# Reading a minibinder interface: a HigA antitoxin as the target

The starting design is an 80-residue helical minibinder, modelled against a bacterial addiction module antidote protein of the HigA family, or possibly one domain of it. Structures and binding effects alike are predictions from computer-built interfaces, and none has been measured.

Target sequence: MRMFYPPHPGEILAELWLVSLKLTITQAAKNLNVTRKTVSALLNGKTGISPEMALRLELVFGKSAESWLSAQAAYDLW

Starting binder: QGIDVEELKRAILEKLEEPYIRSFGPRFEERVALALEGLPPLAARGVSITAEDVRAMPRMDAASVLVELYLQYKRYKAAQ

In silico complex, binder last:
């Protein structure tokens, strides 16, 4: 989707998490096989979504890796 | 414009299925209401998404469209 004033992908993740799965940061880190610090950095917008993270997020949350990377690119290009 | 608000809503609801929608309660309804309210001003800003696009997506990509529209509208309003 072409965006206007795009949110950081971490904000999208936080909202999807609250809407669909209600996971804690600890549970999300375990499911993604990353540290809690890594998940927290994503959710707070301190880091972007890498291709590897996009693939992990697809496996855990079901949003496609391509759509995560598209959201990251939209944020970066703005 | 180019965005059919009611058809887009219907496409999103079809993807999410009723049991999934019910688990979100008023939070889901609030997000839908804000996303729909924001479609005209966002469309004027070049945001483009169709019911056909949503129906072709994986379920969680379609859920993300709702969230993305809601978040863009929140940011648009905050910048007024």
């Amino acid at each position: 989707m072409r965006m206007f004033y795009p949110p950081h992908p971490g904000e999208i993740l936080a909202e999807l998490w609250l809407v669909s799965l209600k996971l804690t940061i600890t549970q999300a880190a375990k499911n993604l096989n990353v540290t809690r610090k890594t998940v927290s950095a994503l959710l707070n917008g301190k880091t972007g979504i890498s291709p590897e993270m996009a693939l992990r997020l697809e496996l855990v949350f079901g949003k496609s890796a391509e759509s995560w990377l598209s959201a990251q690119a939209a944020y970066d290009l703005w | 414009q180019g965005i059919d608000v009611e058809e887009l809503k219907r496409a999103i609801l079809e993807k999410l299925e009723e049991p999934y929608i019910r688990s979100f309660g008023p939070r889901f309804e609030e997000r839908v209401a804000l996303a729909l309210e924001g479609l005209p001003p966002l469309a004027a800003r070049g945001v483009s998404i169709t019911a056909e696009d949503v129906r072709a997506m994986p379920r969680m990509d379609a859920a993300s469209v709702l969230v993305e529209l809601y978040l863009q509208y929140k940011r648009y309003k905050a910048a007024q």

The binder's helix 5 supplies most of the interface. Its V67, E68 and L71 gather around target I12, while M60, D61 and S64 meet the loop around target K63. Binder L42, R45, V47 and I49 lie along the target's N-terminal stretch, from M1 to F4. At another edge, binder F24 rests on target S20, and binder R31 forms a salt bridge with target E15.

Each mutant carries a single mutation in the working design, the best binder found up to that point, and is compared with it. Residues belong to the binder unless marked as the target's.

## 1. R45M

Does R45M make the predicted binder–target association less stable?

Result: Yes, much less stable. In helix 3, R45 lies against target F4, and methionine does the same. Elsewhere, V47 loses target F4 and D61 stops leaning on target K63, although R75 gains a salt bridge to target E11. These mixed changes do not clearly explain so large a drop. The starting design remains the working design.

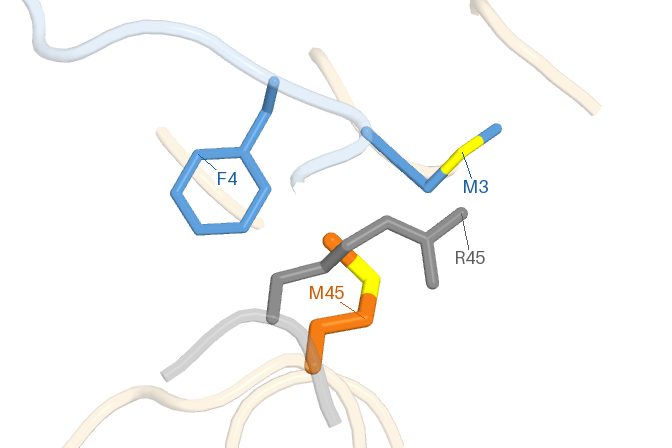
R45M beside target M3 and F4, with the old side chain in gray, the new one in orange and target residues in blue. Throughout, dashed lines are the polar contacts of just the one model drawn; the text counts only contacts that most of the models share.

## 2. R31I

If we introduce R31I, does predicted binding go down?

Result: No, it goes up. This helix 3 position gives up its salt bridge with target E15, and isoleucine only grazes target E15 and V19. However, F28 now reaches target V19, S48 makes a backbone hydrogen bond with target R2, and R75 pairs with target E11. A compact hydrophobic residue may let the surrounding interface settle better. R31I joins the working design.

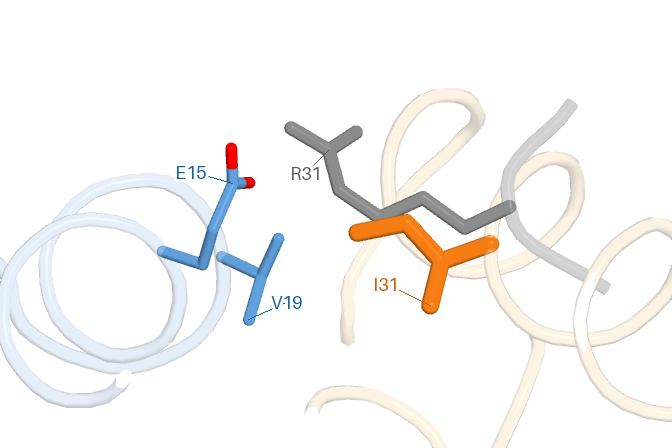
R31I with target E15 and V19.

## 3. R75K

Suppose we swap in R75K. Would that be an upgrade for predicted binding?

Result: No, more of a wash. From helix 5, lysine keeps arginine's contact with target Y5, its hydrogen bond to the backbone of target P6 and its salt bridge with target E11, but misses target P7. Meanwhile, F24 moves from target V19 and S20 to target L16 and L21. The two long, positive side chains seem to do much the same job, and R75 stays.

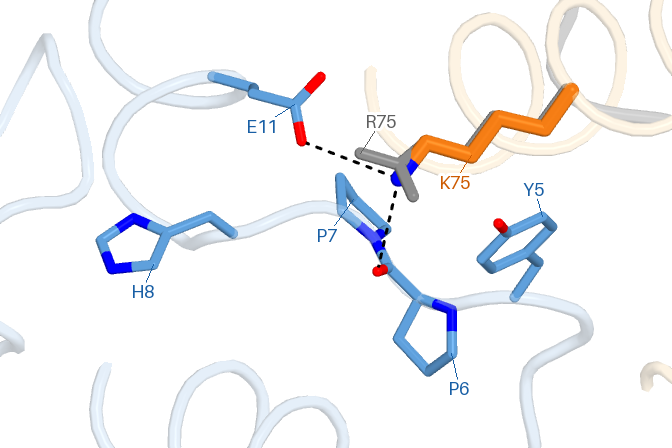
R75K with target Y5, P6, P7, H8 and E11.

## 4. A62L

Is the A62L mutant predicted to bind better than, worse than or the same as the working design?

Result: Far worse. Neither alanine nor leucine at this helix 5 position makes steady contact with the target. Yet V47 loses target M1 and F4, and E68 also loses target M1. The effect is presumably indirect, with the larger side chain perhaps disturbing how the binder's own parts fit together. Alanine is kept.

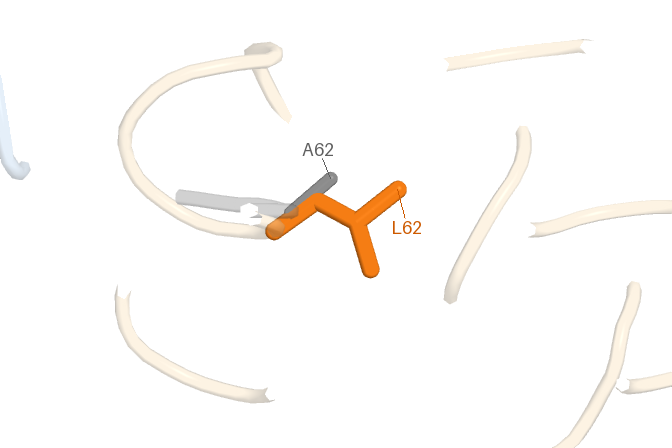
A62L, with no target residue near enough to be drawn.

## 5. R45P

For the R45P mutant, which way does predicted binding move?

Result: Sharply downward. Arginine's contact with target F4 disappears, and nearby V47 loses target M1. Proline lacks a backbone NH and may distort helix 3. Methionine also fared badly here despite reaching target F4, so arginine probably offers something beyond that contact, perhaps through its charge or its hydrogen bonding. R45 stays.

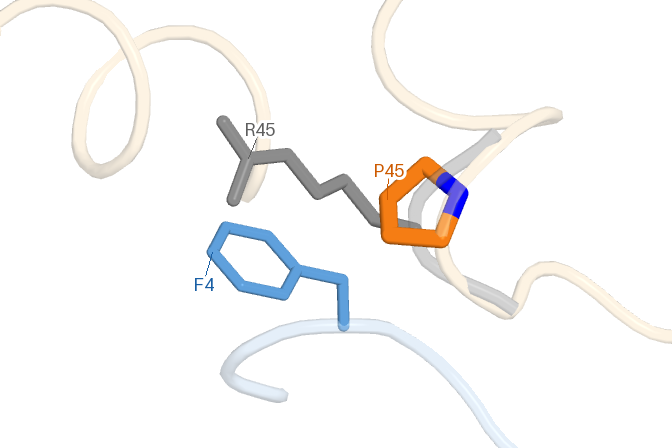
R45P with target F4.

## 6. S64M

Where does the S64M mutant land relative to the working design in predicted binding?

Result: Far below it. The binder's S64, in helix 5, sits against target L16 and K63 and hydrogen-bonds to the latter. With methionine, the complex cannot be modelled reliably, so there are no new contacts to read. A plausible cause is that this spot suits a small hydroxyl group and has no room for a long hydrophobic chain. Serine remains.

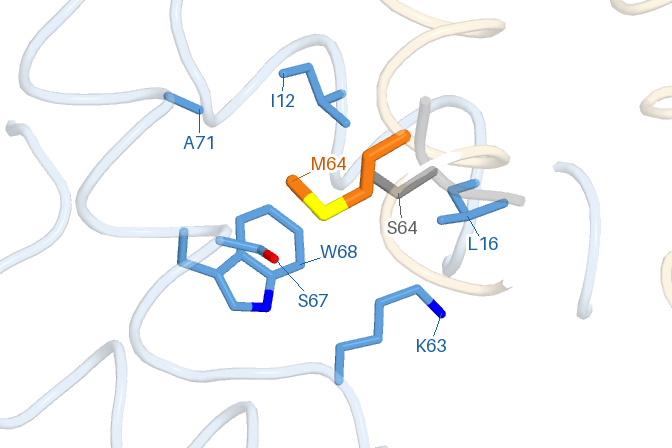
S64M among target I12, L16, K63, S67, W68 and A71.

## 7. F24R

Is the association predicted to be less stable with F24R?

Result: Yes, it becomes less stable. The phenylalanine in helix 2 covers target V19 and S20. Arginine instead touches target L16 and L21 and hydrogen-bonds to the backbone of target L16, while F28 loses target V19. The new bond may not repay the cost of putting a charge on a largely hydrophobic patch. F24 is retained.

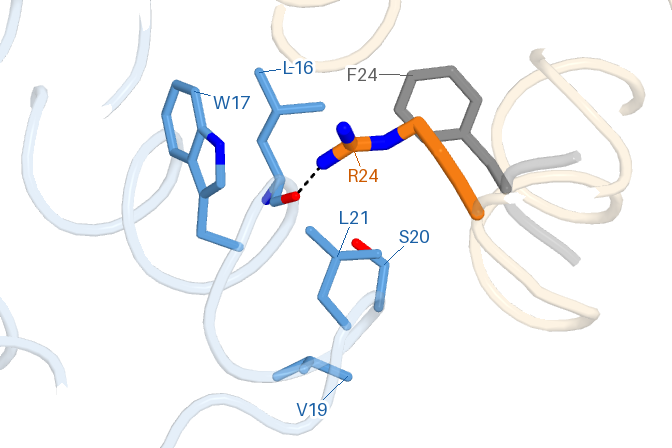
F24R with target L16, W17, V19, S20 and L21.

## 8. E68Q

If we make the mutation E68Q, does predicted binding fall?

Result: Yes, it drops. E68, in the middle of helix 5, touches target M1, M3 and I12 and forms a salt bridge with target K63. Glutamine keeps target M1 and I12 but loses target M3 and the salt bridge. Since the two side chains are nearly the same size, the negative charge is probably what matters. The working design keeps E68.

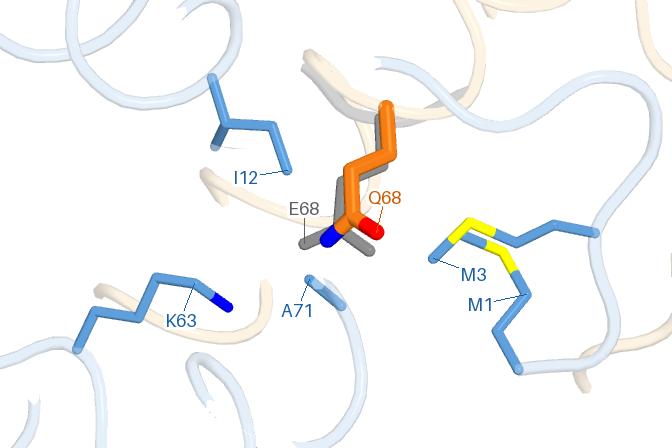
E68Q with target M1, M3, I12, K63 and A71.

## 9. V47T

Suppose V47T goes in. Would the model count that as an upgrade for binding?

Result: No, a large downgrade. From its loop, V47 nestles against target M1, M3 and F4. Threonine stays against target M3 alone and hydrogen-bonds to the backbone of target F4. Q72 loses its own bond to that backbone, and E68 and L69 lose target M1. Threonine resembles valine in shape, so its hydroxyl likely upsets this hydrophobic cluster. V47 stays.

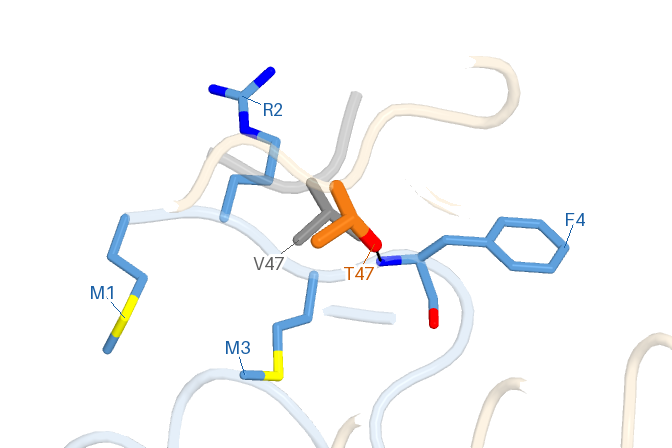
V47T with target M1, R2, M3 and F4.

## 10. L71N

Is predicted binding better, worse or unchanged with L71N?

Result: Much worse. L71 projects from helix 5 to meet target P7, E11, I12 and E15. With asparagine, the model finds no trustworthy binding arrangement. Leucine probably acts as a hydrophobic anchor, covering target P7, I12 and the carbon stems of the glutamates in a way a polar amide cannot. The mutation is dropped.

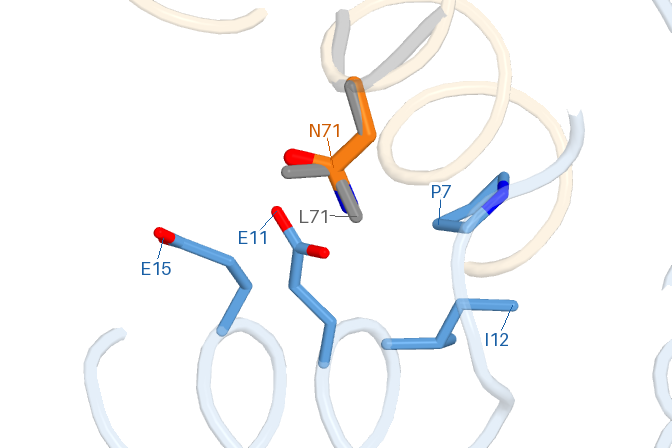
The L71N mutant laid onto the earlier design's pose, with target P7, E11, I12 and E15.

## 11. R75N

In which direction, if any, does R75N shift predicted binding?

Result: Upward: binding improves. Asparagine gives up arginine's links to target P6, P7 and E11, but stays against target Y5 and hydrogen-bonds to its backbone. F24 shifts to target L16 and L21, as it did with R75K, and M60 gains target W17. A short amide may fit this loop more neatly than either long, charged side chain. R75N is carried forward alongside R31I.

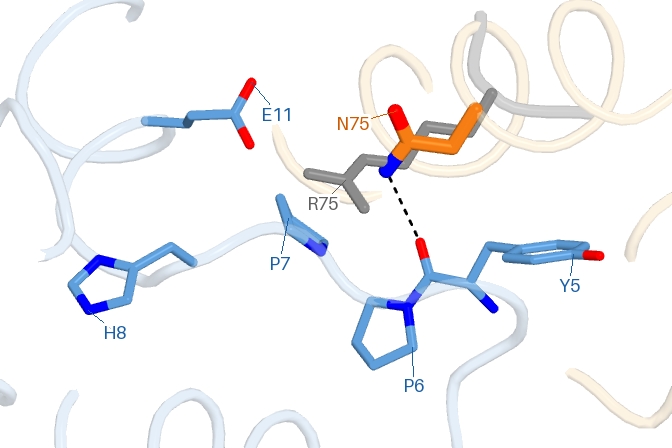
R75N with target Y5, P6, P7, H8 and E11.

## 12. R27S

Where does the prediction place R27S against the working design?

Result: Well below it. In the working design, R27 of helix 3 forms a salt bridge with target E15 and lies across target V19. The serine mutant yields no dependable model of the complex. Serine is uncharged and probably too short for either role, a loss that may weigh more now that position 31 offers target E15 no charged partner. R27 remains.

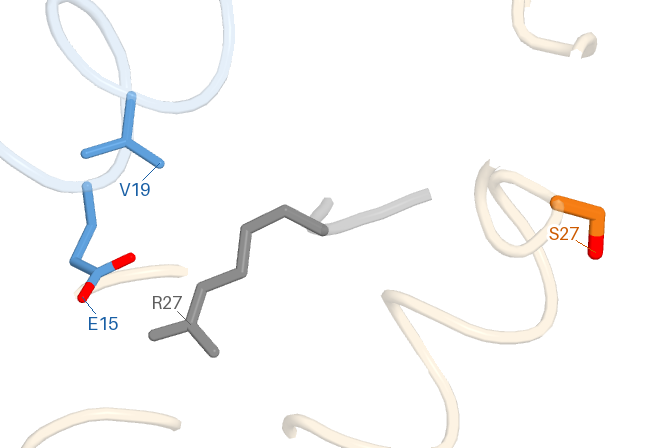
The R27S mutant superimposed on the earlier design's pose, with target E15 and V19.

## 13. I31R

Does I31R, a return to the starting residue, make the modelled association less stable?

Result: Yes, stability falls. I31 now rests against target E15, and arginine replaces that contact with a salt bridge. However, R27 loses its own bridge to target E15, and S48 loses its backbone bond with target R2. The arginines may compete for the same glutamate. Isoleucine is thus favored with either arginine or asparagine at position 75, and it stays.

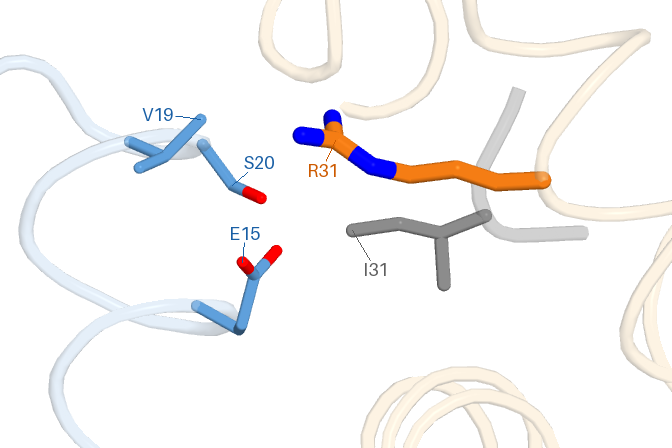
I31R with target E15, V19 and S20.

## 14. M60G

If we introduce M60G, is binding expected to go down?

Result: Yes, it drops steeply. M60, in helix 5, lies against target W17, G62 and K63. With glycine, the binder can no longer be placed on the target with any certainty. Removing the side chain probably leaves this surface uncovered, and glycine's flexibility may also loosen the helix. M60 is kept.

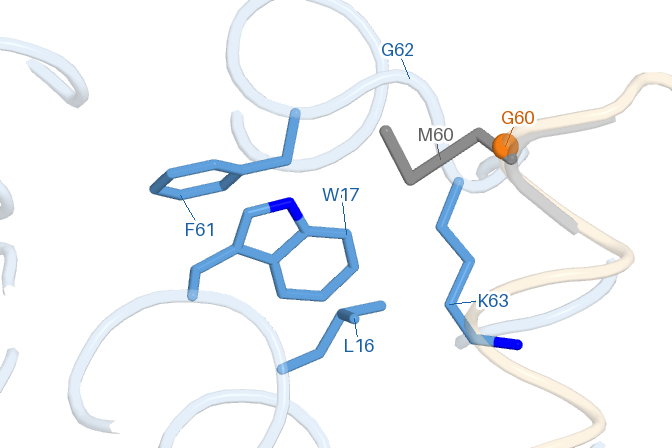
M60G with target L16, W17, F61, G62 and K63.

## 15. L42Y

Suppose we try L42Y. Is that a predicted upgrade for binding?

Result: No, a downgrade. L42 in helix 3 sits against target F4, whereas tyrosine merely brushes it. Along the same stretch, V47 loses target M3, I49 loses target M1, and S48 loses its backbone bond with target R2. The bulkier ring seems to unsettle the target's N-terminal segment instead of stacking on target F4. L42 stays.

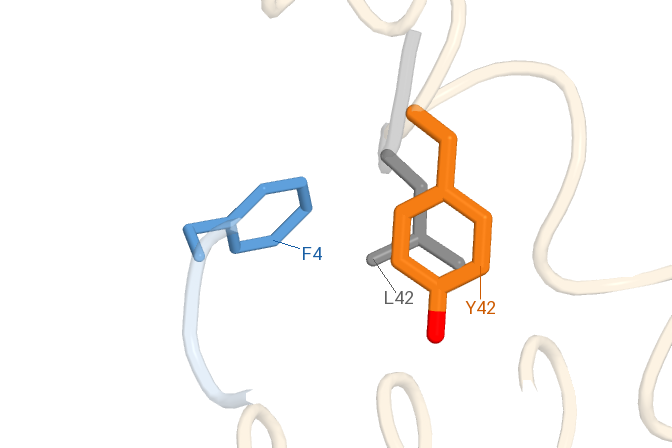
L42Y with target F4.

## 16. A63I

Should the A63I mutant bind better, worse or about the same, according to the model?

Result: Worse. Both side chains at this helix 5 position make only glancing contact with target L16, so the added bulk buys nothing there. Meanwhile, F24 loses target L16 and M60 loses target W17. The branched isoleucine may nudge these residues out of place, and alanine is retained.

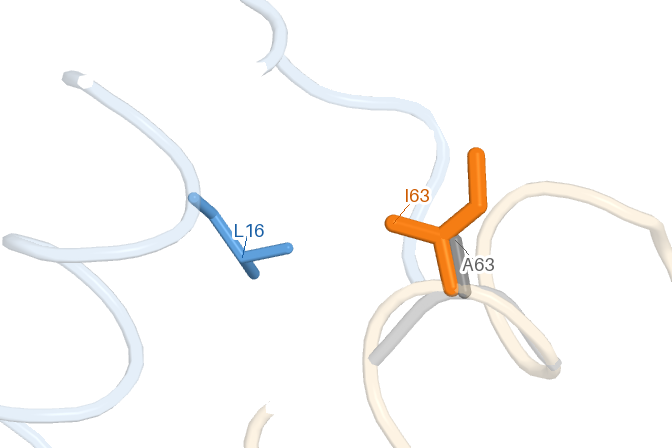
A63I with target L16.

## 17. M60L

Which way does M60L take predicted binding?

Result: Downward, by a wide margin. Methionine's contacts with target W17, G62 and K63 give way to faint ones with target L16, F61, G62 and K63. Next door, D61 loses its hydrogen bond to target S64. Taken with M60G, this suggests that the position needs methionine's reach and flexibility as well as its hydrophobicity. M60 remains.

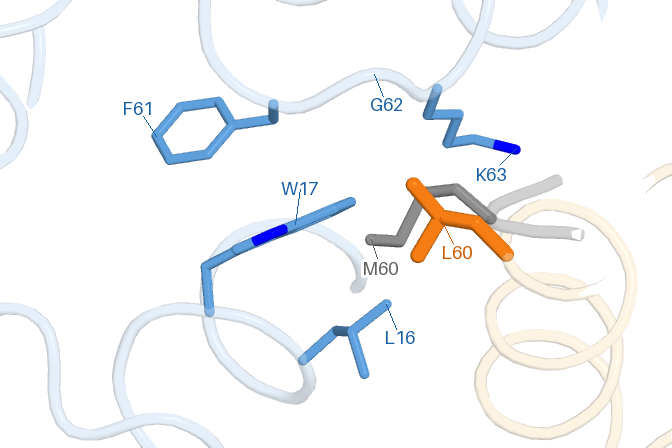
M60L with target L16, W17, F61, G62 and K63.

## 18. V65W

Where does V65W land in predicted binding, relative to the working design?

Result: Far below it. V65 in helix 5 only skims target M1, and the much larger tryptophan does no more. V47 loses target M1 and M3, and S48 loses its backbone bond with target R2. The large ring may crowd the binder loop that holds the target's N-terminus. The mutation is not adopted.

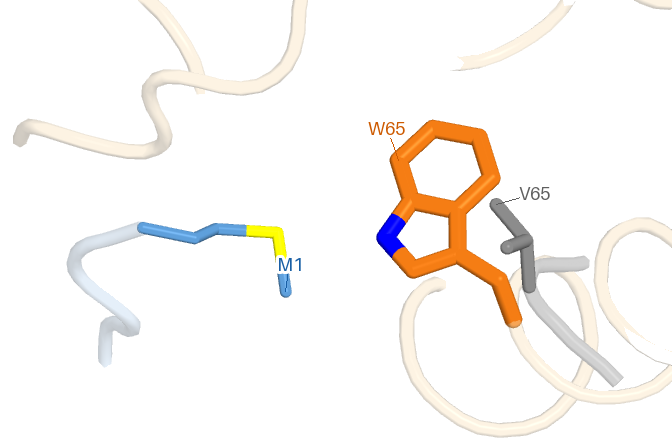
V65W with target M1.

## The best design

The best design carries R31I and R75N. It is predicted to bind better than the starting design, and its interface is modelled with confidence.

Final binder: QGIDVEELKRAILEKLEEPYIRSFGPRFEEIVALALEGLPPLAARGVSITAEDVRAMPRMDAASVLVELYLQYKNYKAAQ

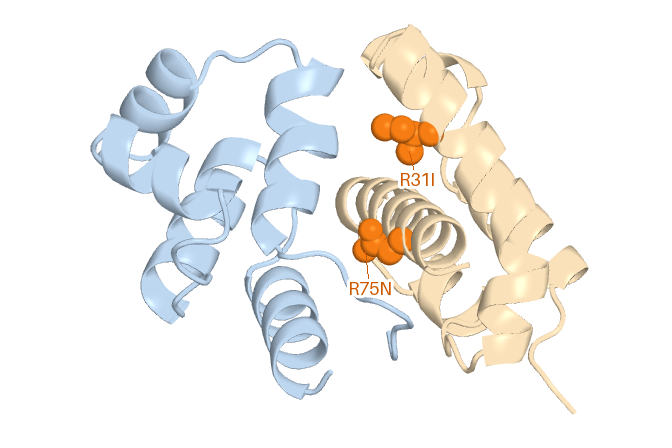
The whole final complex, with the target in pale blue, the binder in pale orange and the side chains that differ from the start as orange spheres.

## What this target wants from a binder

The predictions favor an interface built on helix 5. They call for hydrophobic L71 over target P7 and I12, a negative E68 facing target K63, a small polar residue at binder position 64, and a long, flexible M60 beside target W17, G62 and K63. At position 75, a short amide bonding to the backbone of target Y5 is preferred to arginine, while lysine brings no gain.

Along the target's N-terminal stretch, the predictions favor nonpolar V47 against target M1 and M3, with L42 and R45 against target F4. Around the target helix bearing E15 and L16, they favor aromatic F24, R27 as the charged partner of target E15, and isoleucine at position 31.

The predictions disfavor polar replacements at positions 24, 47 and 71, removal of the charge at 27, 45 or 68, and extra bulk at 42 or anywhere from 62 to 65, even where the residue hardly meets the target. Nor do they reward every salt bridge: both retained mutations replace an arginine that had one.